Scientist: The surface this antibody Fv covers is a helical face of a DUF3077 domain-containing protein from Pseudomonas, where aromatic and aliphatic side chains lie among many charged ones.

The target sequence is: MLKITPAQPLPTVEDSLNHAVELLRCASATAYETGDHLHGTQRDLAFAVMHLIDLARGAVEKSLDRLEA

The starting antibody is: VH: QVQLVQSGAEVKKPGSSVKVSCKASGGDFSIYVYNWVRQAPGQGLEWMGGIIPVLDMTNYAQKFQGRVTITADKSTSTAYMELSSLRSEDTAVYYCARIPLDRSPNAYGMDVWGQGTTVTVSS VL: QSVLTQPPSASGTPGQRVTISCSGSSSKIGRMSVNWYQQLPGTAPKLLIYDNNKRASGVPDRFSGSKSGTSASLAISGLQSEDEADYYCAAAYDVLSPIVFGGGIKLTVL

Numbering runs sequentially along each chain, not by an antibody scheme. How do the two meet?

Colleague: Heavy-chain CDR-H2 rests on target L52 and L55, while CDR-H3 spreads across target Y32, F47, H51 and R57. The light-chain loops reach an acidic patch formed by target E61, D65 and E68. These structures and all the effects on binding, however believable, are computed rather than measured.

Scientist: What does heavy-chain S104E do?

Colleague: It is predicted to strengthen binding, and this design becomes the incumbent on which further replacements are made. The serine in CDR-H3 only grazes target Y32, whereas glutamate lies against it. No salt bridge appears, so the benefit may come from the longer side chain's reach.

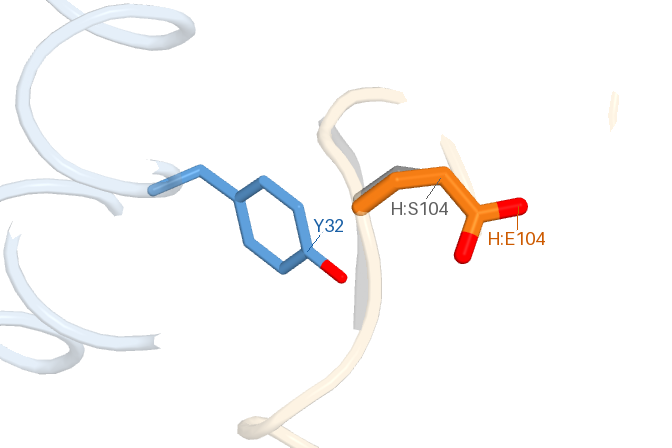
Heavy-chain S104E beside target Y32, with the old side chain gray, the new one orange and target residues blue. In every panel, a dashed line is a polar contact in that particular model; the text follows the consensus of the predictions, so the two can differ.

Scientist: How about light-chain K28Y, in CDR-L1?

Colleague: Predicted affinity falls, so lysine stays. Both side chains make only marginal contact with target D65, but light-chain D94 loses its packing against target G58. Removing a positive charge near the acidic patch may also contribute.

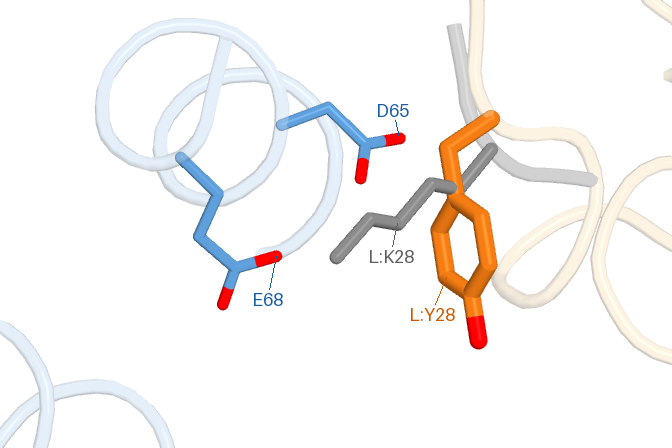
Light-chain K28Y with target D65 and E68.

Scientist: And heavy-chain L55I, in CDR-H2?

Colleague: That design is predicted to bind worse and is set aside. Either isomer sits against target L52, but elsewhere heavy-chain Y108 loses a hydrogen bond to target D54. Branching closer to the backbone might shift the fit, though the local contacts reveal no clear cause.

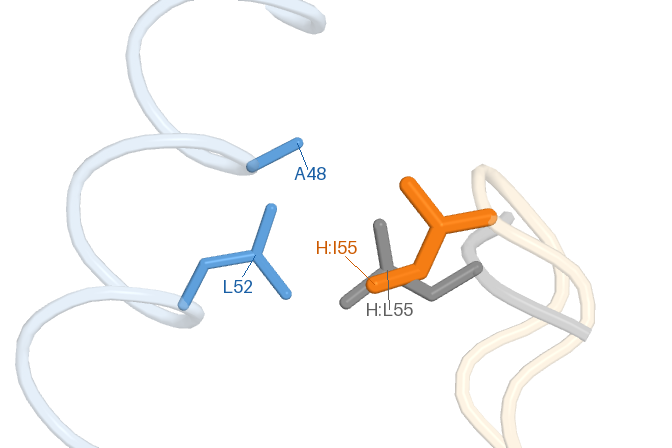
Heavy-chain L55I with target A48 and L52.

Scientist: What happens with light-chain R31A?

Colleague: Predicted affinity falls sharply, and the incumbent stands. This CDR-L1 arginine forms salt bridges with target E61, D65 and E68, hydrogen-bonds to target N18 and lies against target L64. With alanine, the antibody cannot be placed reliably on the target. A methyl group presumably lacks both the reach and the polar groups this patch needs.

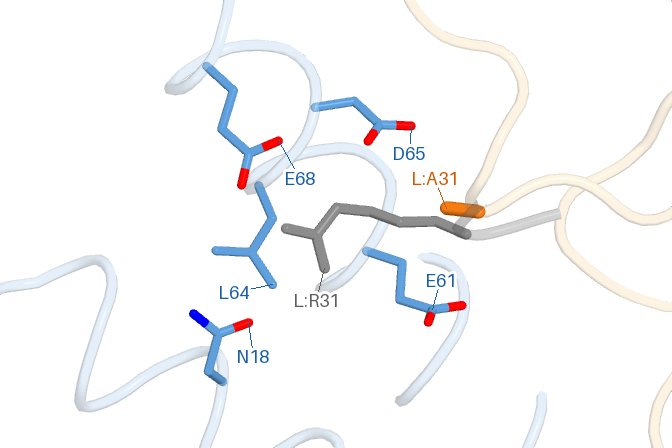
Light-chain R31A with target N18, E61, L64, D65 and E68.

Scientist: How does heavy-chain D102E fare?

Colleague: It is predicted to bind better and is carried forward. In CDR-H3, aspartate rests on target F47, while glutamate, one methylene longer, merely skims target Y32 and M50. Heavy-chain N106 also loses its hydrogen bond to target R25. These contacts do not explain the gain.

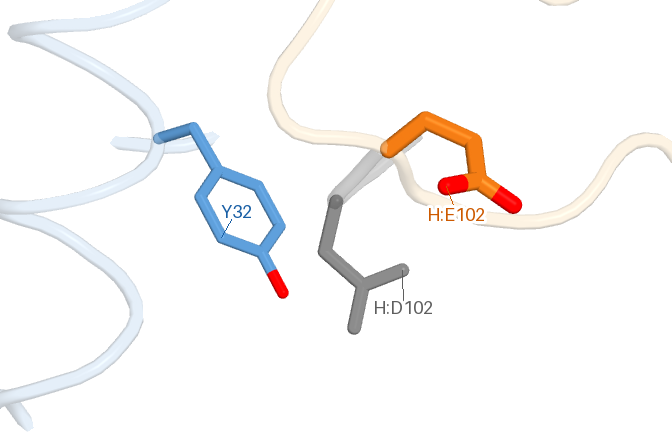
Heavy-chain D102E near target Y32, with the old binder laid onto the new pose.

Scientist: What about light-chain L96F, in CDR-L3?

Colleague: It is predicted to weaken binding greatly, so leucine remains. Both residues just brush target L55, leaving the size of the loss unexplained. One possibility is that the rigid ring fits poorly among the antibody's own loops.

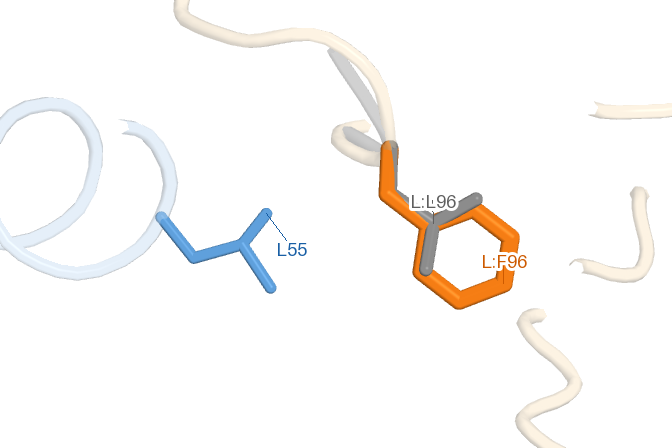
Light-chain L96F with target L55.

Scientist: And light-chain R31W?

Colleague: The design is predicted to bind far worse and is dropped. The incumbent's arginine pairs with target E61 and D65 and hydrogen-bonds to target N18, whereas tryptophan yields no dependable bound arrangement. Bulk alone seems insufficient, and a broad, mostly nonpolar indole may be a poor match for these carboxylates.

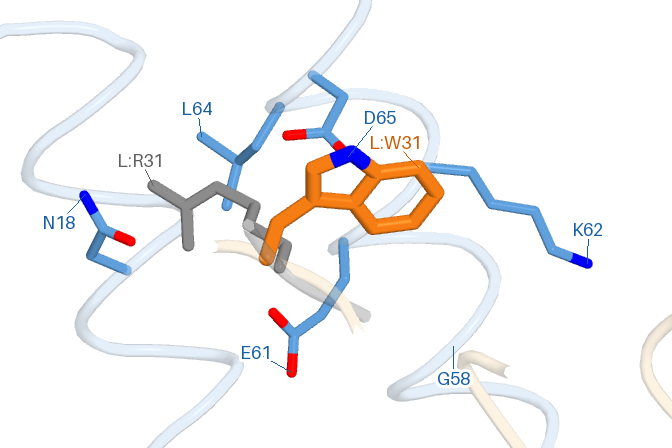
Light-chain R31W laid onto the earlier design's pose, near target N18, E61, L64 and D65.

Scientist: Heavy-chain R103E reverses a charge in CDR-H3. What follows?

Colleague: Predicted affinity is about the same, and arginine is retained. Its salt bridge with target E33 gives way to two neighbouring negative charges. Heavy-chain M57 and P105 also lose their packing on target L55 and S28, respectively. Both side chains still lean on target Y32, however, which suggests that the charge pair adds little.

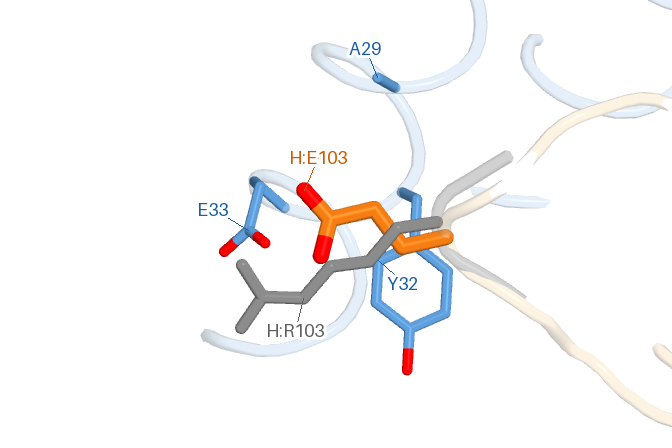
Heavy-chain R103E with target A29, Y32 and E33.

Scientist: What does heavy-chain I31L do in CDR-H1?

Colleague: Predicted affinity falls steeply, so isoleucine stays. It nestles against target D44 and F47 and makes a backbone hydrogen bond with target H51. Leucine keeps only a glancing contact with target D44, and a restored hydrogen bond from heavy-chain N106 to target R25 does not compensate. Since the two are hydrophobic isomers, shape probably decides the matter.

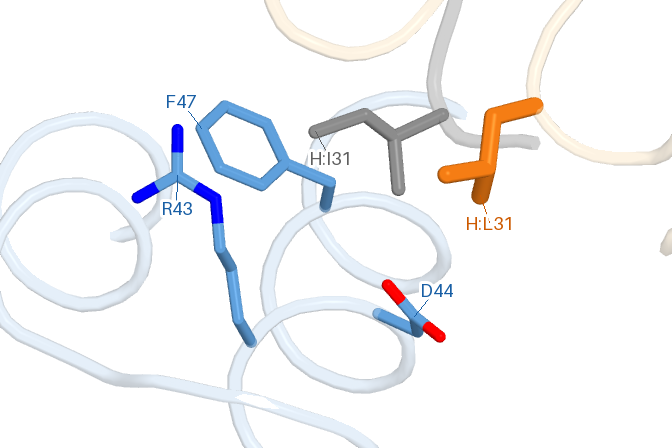
Heavy-chain I31L with target R43, D44 and F47.

Scientist: And light-chain V95K, in CDR-L3?

Colleague: Predicted affinity rises, making this the new incumbent. Valine scarcely reaches target H51, D54 and L55. Lysine packs against the first two, hydrogen-bonding to the histidine and forming a salt bridge with the aspartate. Elsewhere, heavy-chain R103 gains packing on target A29, while heavy-chain M57 and P105 lose theirs on target L55 and S28. A polar side chain seems to suit this spot better than a branched, hydrophobic one.

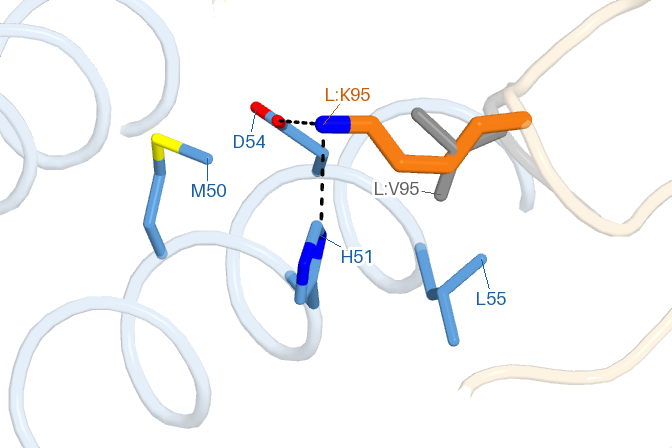
Light-chain V95K with target M50, H51, D54 and L55.

Scientist: How does heavy-chain N106Q compare?

Colleague: It is predicted to bind about as well, and the incumbent holds. The CDR-H3 asparagine hydrogen-bonds to target R57. Glutamine instead lies along that arginine and bonds to target R25 and E61. The extra bonding may only repay the cost of shedding water and ordering a longer side chain.

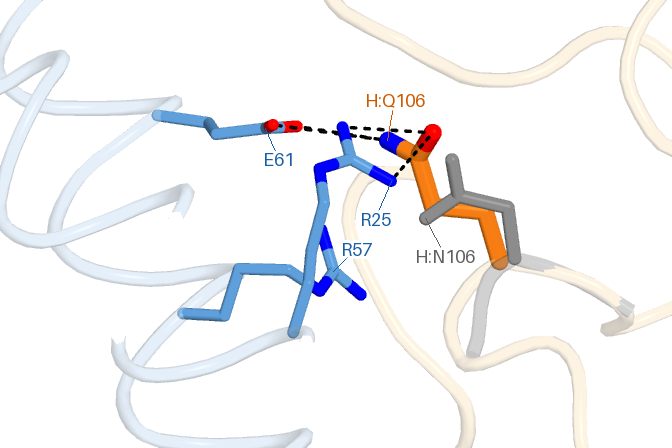
Heavy-chain N106Q with target R25, R57 and E61.

Scientist: What about heavy-chain Y108T, in the same loop?

Colleague: Predicted binding hardly changes, and tyrosine is kept. Its hydrogen bond to target R57 disappears, and threonine finds no lasting contact. Light-chain K95 also loses its hydrogen bond to target H51 and its packing on target H51 and D54. Those interactions appear dispensable in this setting.

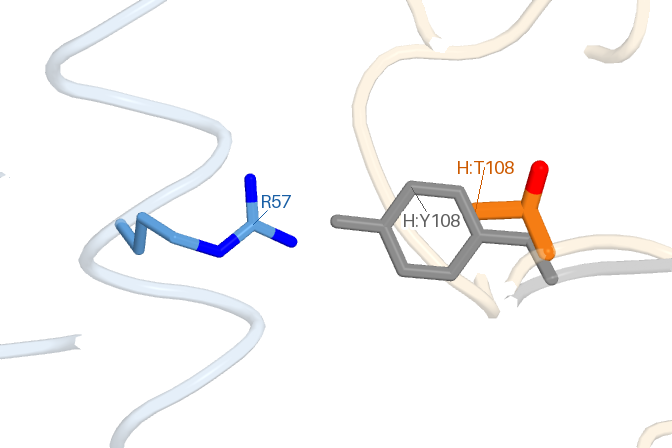
Heavy-chain Y108T with target R57.

Scientist: And light-chain Y93D?

Colleague: This replacement is predicted to weaken binding and is not adopted. The CDR-L3 tyrosine covers target G58, E61, K62 and D65, hydrogen-bonding to the last. Aspartate retains only target K62. Heavy-chain contacts rearrange too, with S30 gaining a hydrogen bond to target D44 and N106 losing one to target R57. Losing the ring's broad surface while adding an acid near other acids is the likely problem.

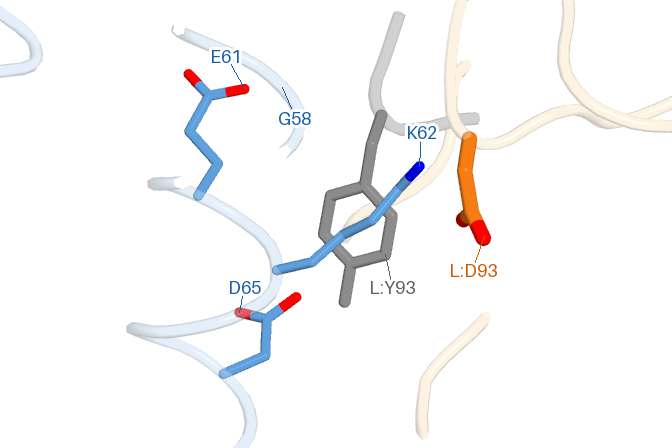
Light-chain Y93D with target G58, E61, K62 and D65.

Scientist: What comes of light-chain R31H?

Colleague: Predicted affinity stays roughly level, so arginine remains. In this incumbent it hydrogen-bonds to target N18 but shows no salt bridges. Histidine preserves its packing on target E61, L64 and D65 and the backbone hydrogen bond with D65, while bonding to target E61 and E68 instead of N18. Fit and hydrogen bonding may therefore matter more here than a full positive charge.

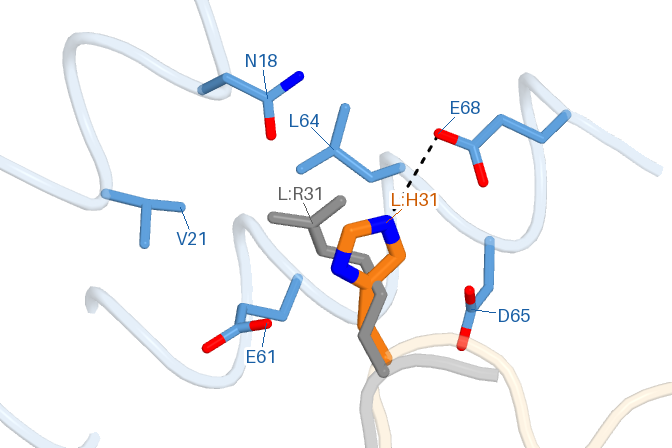
Light-chain R31H with target N18, E61, L64, D65 and E68.

Scientist: And next door, light-chain G30R?

Colleague: The design is predicted to bind much like the incumbent, which stays. Glycine has only faint contact with target D65, whereas arginine forms salt bridges with target D65 and E68 and rests against the latter. Such pairs may bring little net benefit when water already solvates the charges well.

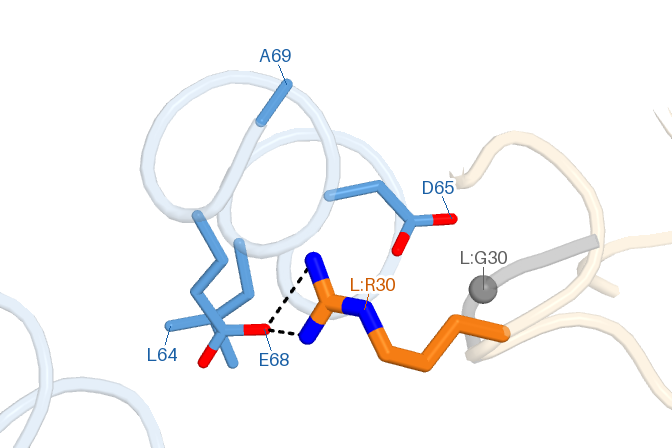
Light-chain G30R with target L64, D65, E68 and A69.

Scientist: How does heavy-chain L101T fare in CDR-H3?

Colleague: Predicted affinity is essentially unchanged, and leucine is kept. Both residues contact target F47, and threonine adds target M50. Heavy-chain S30 gains a hydrogen bond to target D44, while light-chain K95 loses its bond and packing with target H51. The gains and losses may cancel.

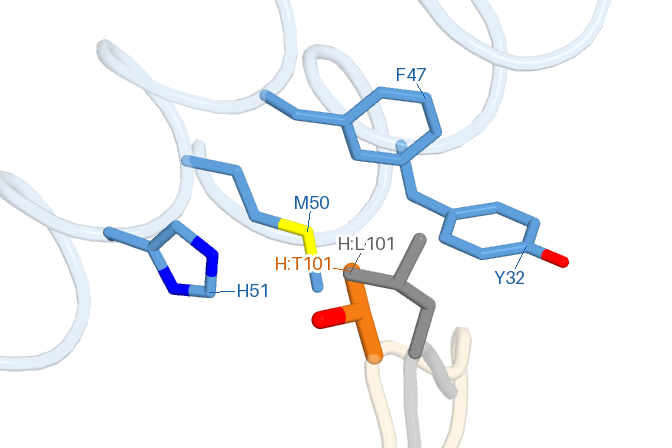
Heavy-chain L101T with target Y32, F47, M50 and H51.

Scientist: What does light-chain R31V do?

Colleague: It is predicted to weaken binding severely and is discarded. Of arginine's contacts with target N18, E61, L64 and D65, valine keeps only packing on D65. Light-chain Y93 also comes away from target G58 and E61, and heavy-chain R103 from target A29. Taken with alanine, tryptophan and histidine, this suggests the site needs a polar side chain that both reaches and fits.

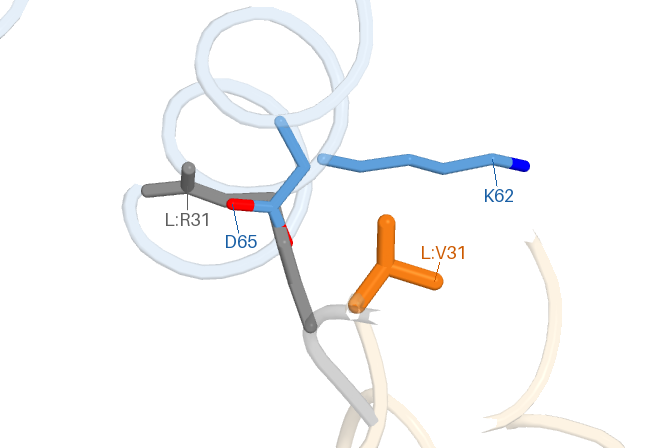
Light-chain R31V near target K62 and D65, with the old binder laid onto the new pose.

Scientist: And light-chain K95N?

Colleague: Predicted affinity holds about steady, and lysine stays. Asparagine makes no persistent target contact, giving up the hydrogen bond to target H51, the salt bridge with target D54 and the packing on both. Those contacts alone therefore cannot explain lysine's advantage over valine. Simply having a polar residue here may be what helps.

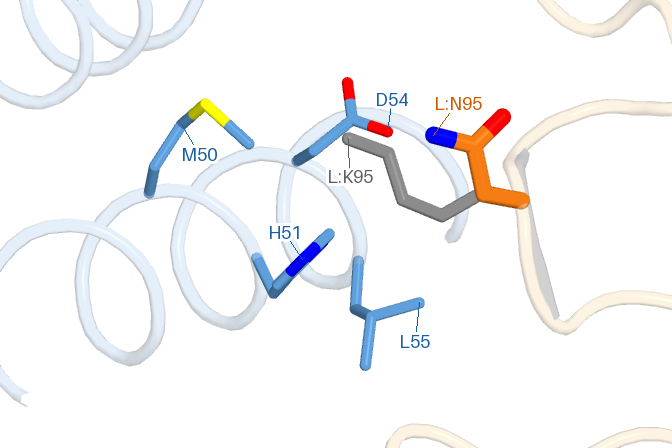
Light-chain K95N with target M50, H51, D54 and L55.

Scientist: Which design is best overall?

Colleague: The one carrying heavy-chain D102E + heavy-chain S104E + light-chain V95K, which is predicted to bind far better than the starting antibody and has a confidently modelled interface.

Its sequence is: VH: QVQLVQSGAEVKKPGSSVKVSCKASGGDFSIYVYNWVRQAPGQGLEWMGGIIPVLDMTNYAQKFQGRVTITADKSTSTAYMELSSLRSEDTAVYYCARIPLEREPNAYGMDVWGQGTTVTVSS VL: QSVLTQPPSASGTPGQRVTISCSGSSSKIGRMSVNWYQQLPGTAPKLLIYDNNKRASGVPDRFSGSKSGTSASLAISGLQSEDEADYYCAAAYDKLSPIVFGGGIKLTVL

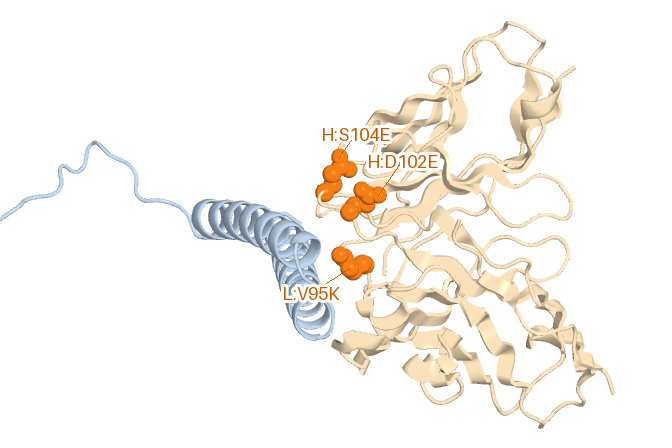
The whole final complex, with the target pale blue, the binder pale orange and side chains that differ from the start as orange spheres.

Scientist: So what does this target want from a binder?

Colleague: At the acidic patch around target E61 and D65, the predictions favor arginine or histidine at light-chain 31, able to pack and hydrogen-bond, alongside the broad ring of light-chain Y93. At the other end, they favor particular hydrophobic shapes: isoleucine at heavy-chain 31 against target D44 and F47, and leucine at heavy-chain 55 against target A48 and L52. They also prefer glutamate at heavy-chain 102 and 104 near target Y32, and a polar residue, lysine or asparagine, at light-chain 95.

Extra salt bridges or hydrogen bonds do not reliably raise predicted affinity. The choices to avoid are alanine, valine or tryptophan at light-chain 31, aspartate at light-chain 93, tyrosine at light-chain 28, phenylalanine at light-chain 96, and swapping leucine and isoleucine at heavy-chain 31 or 55.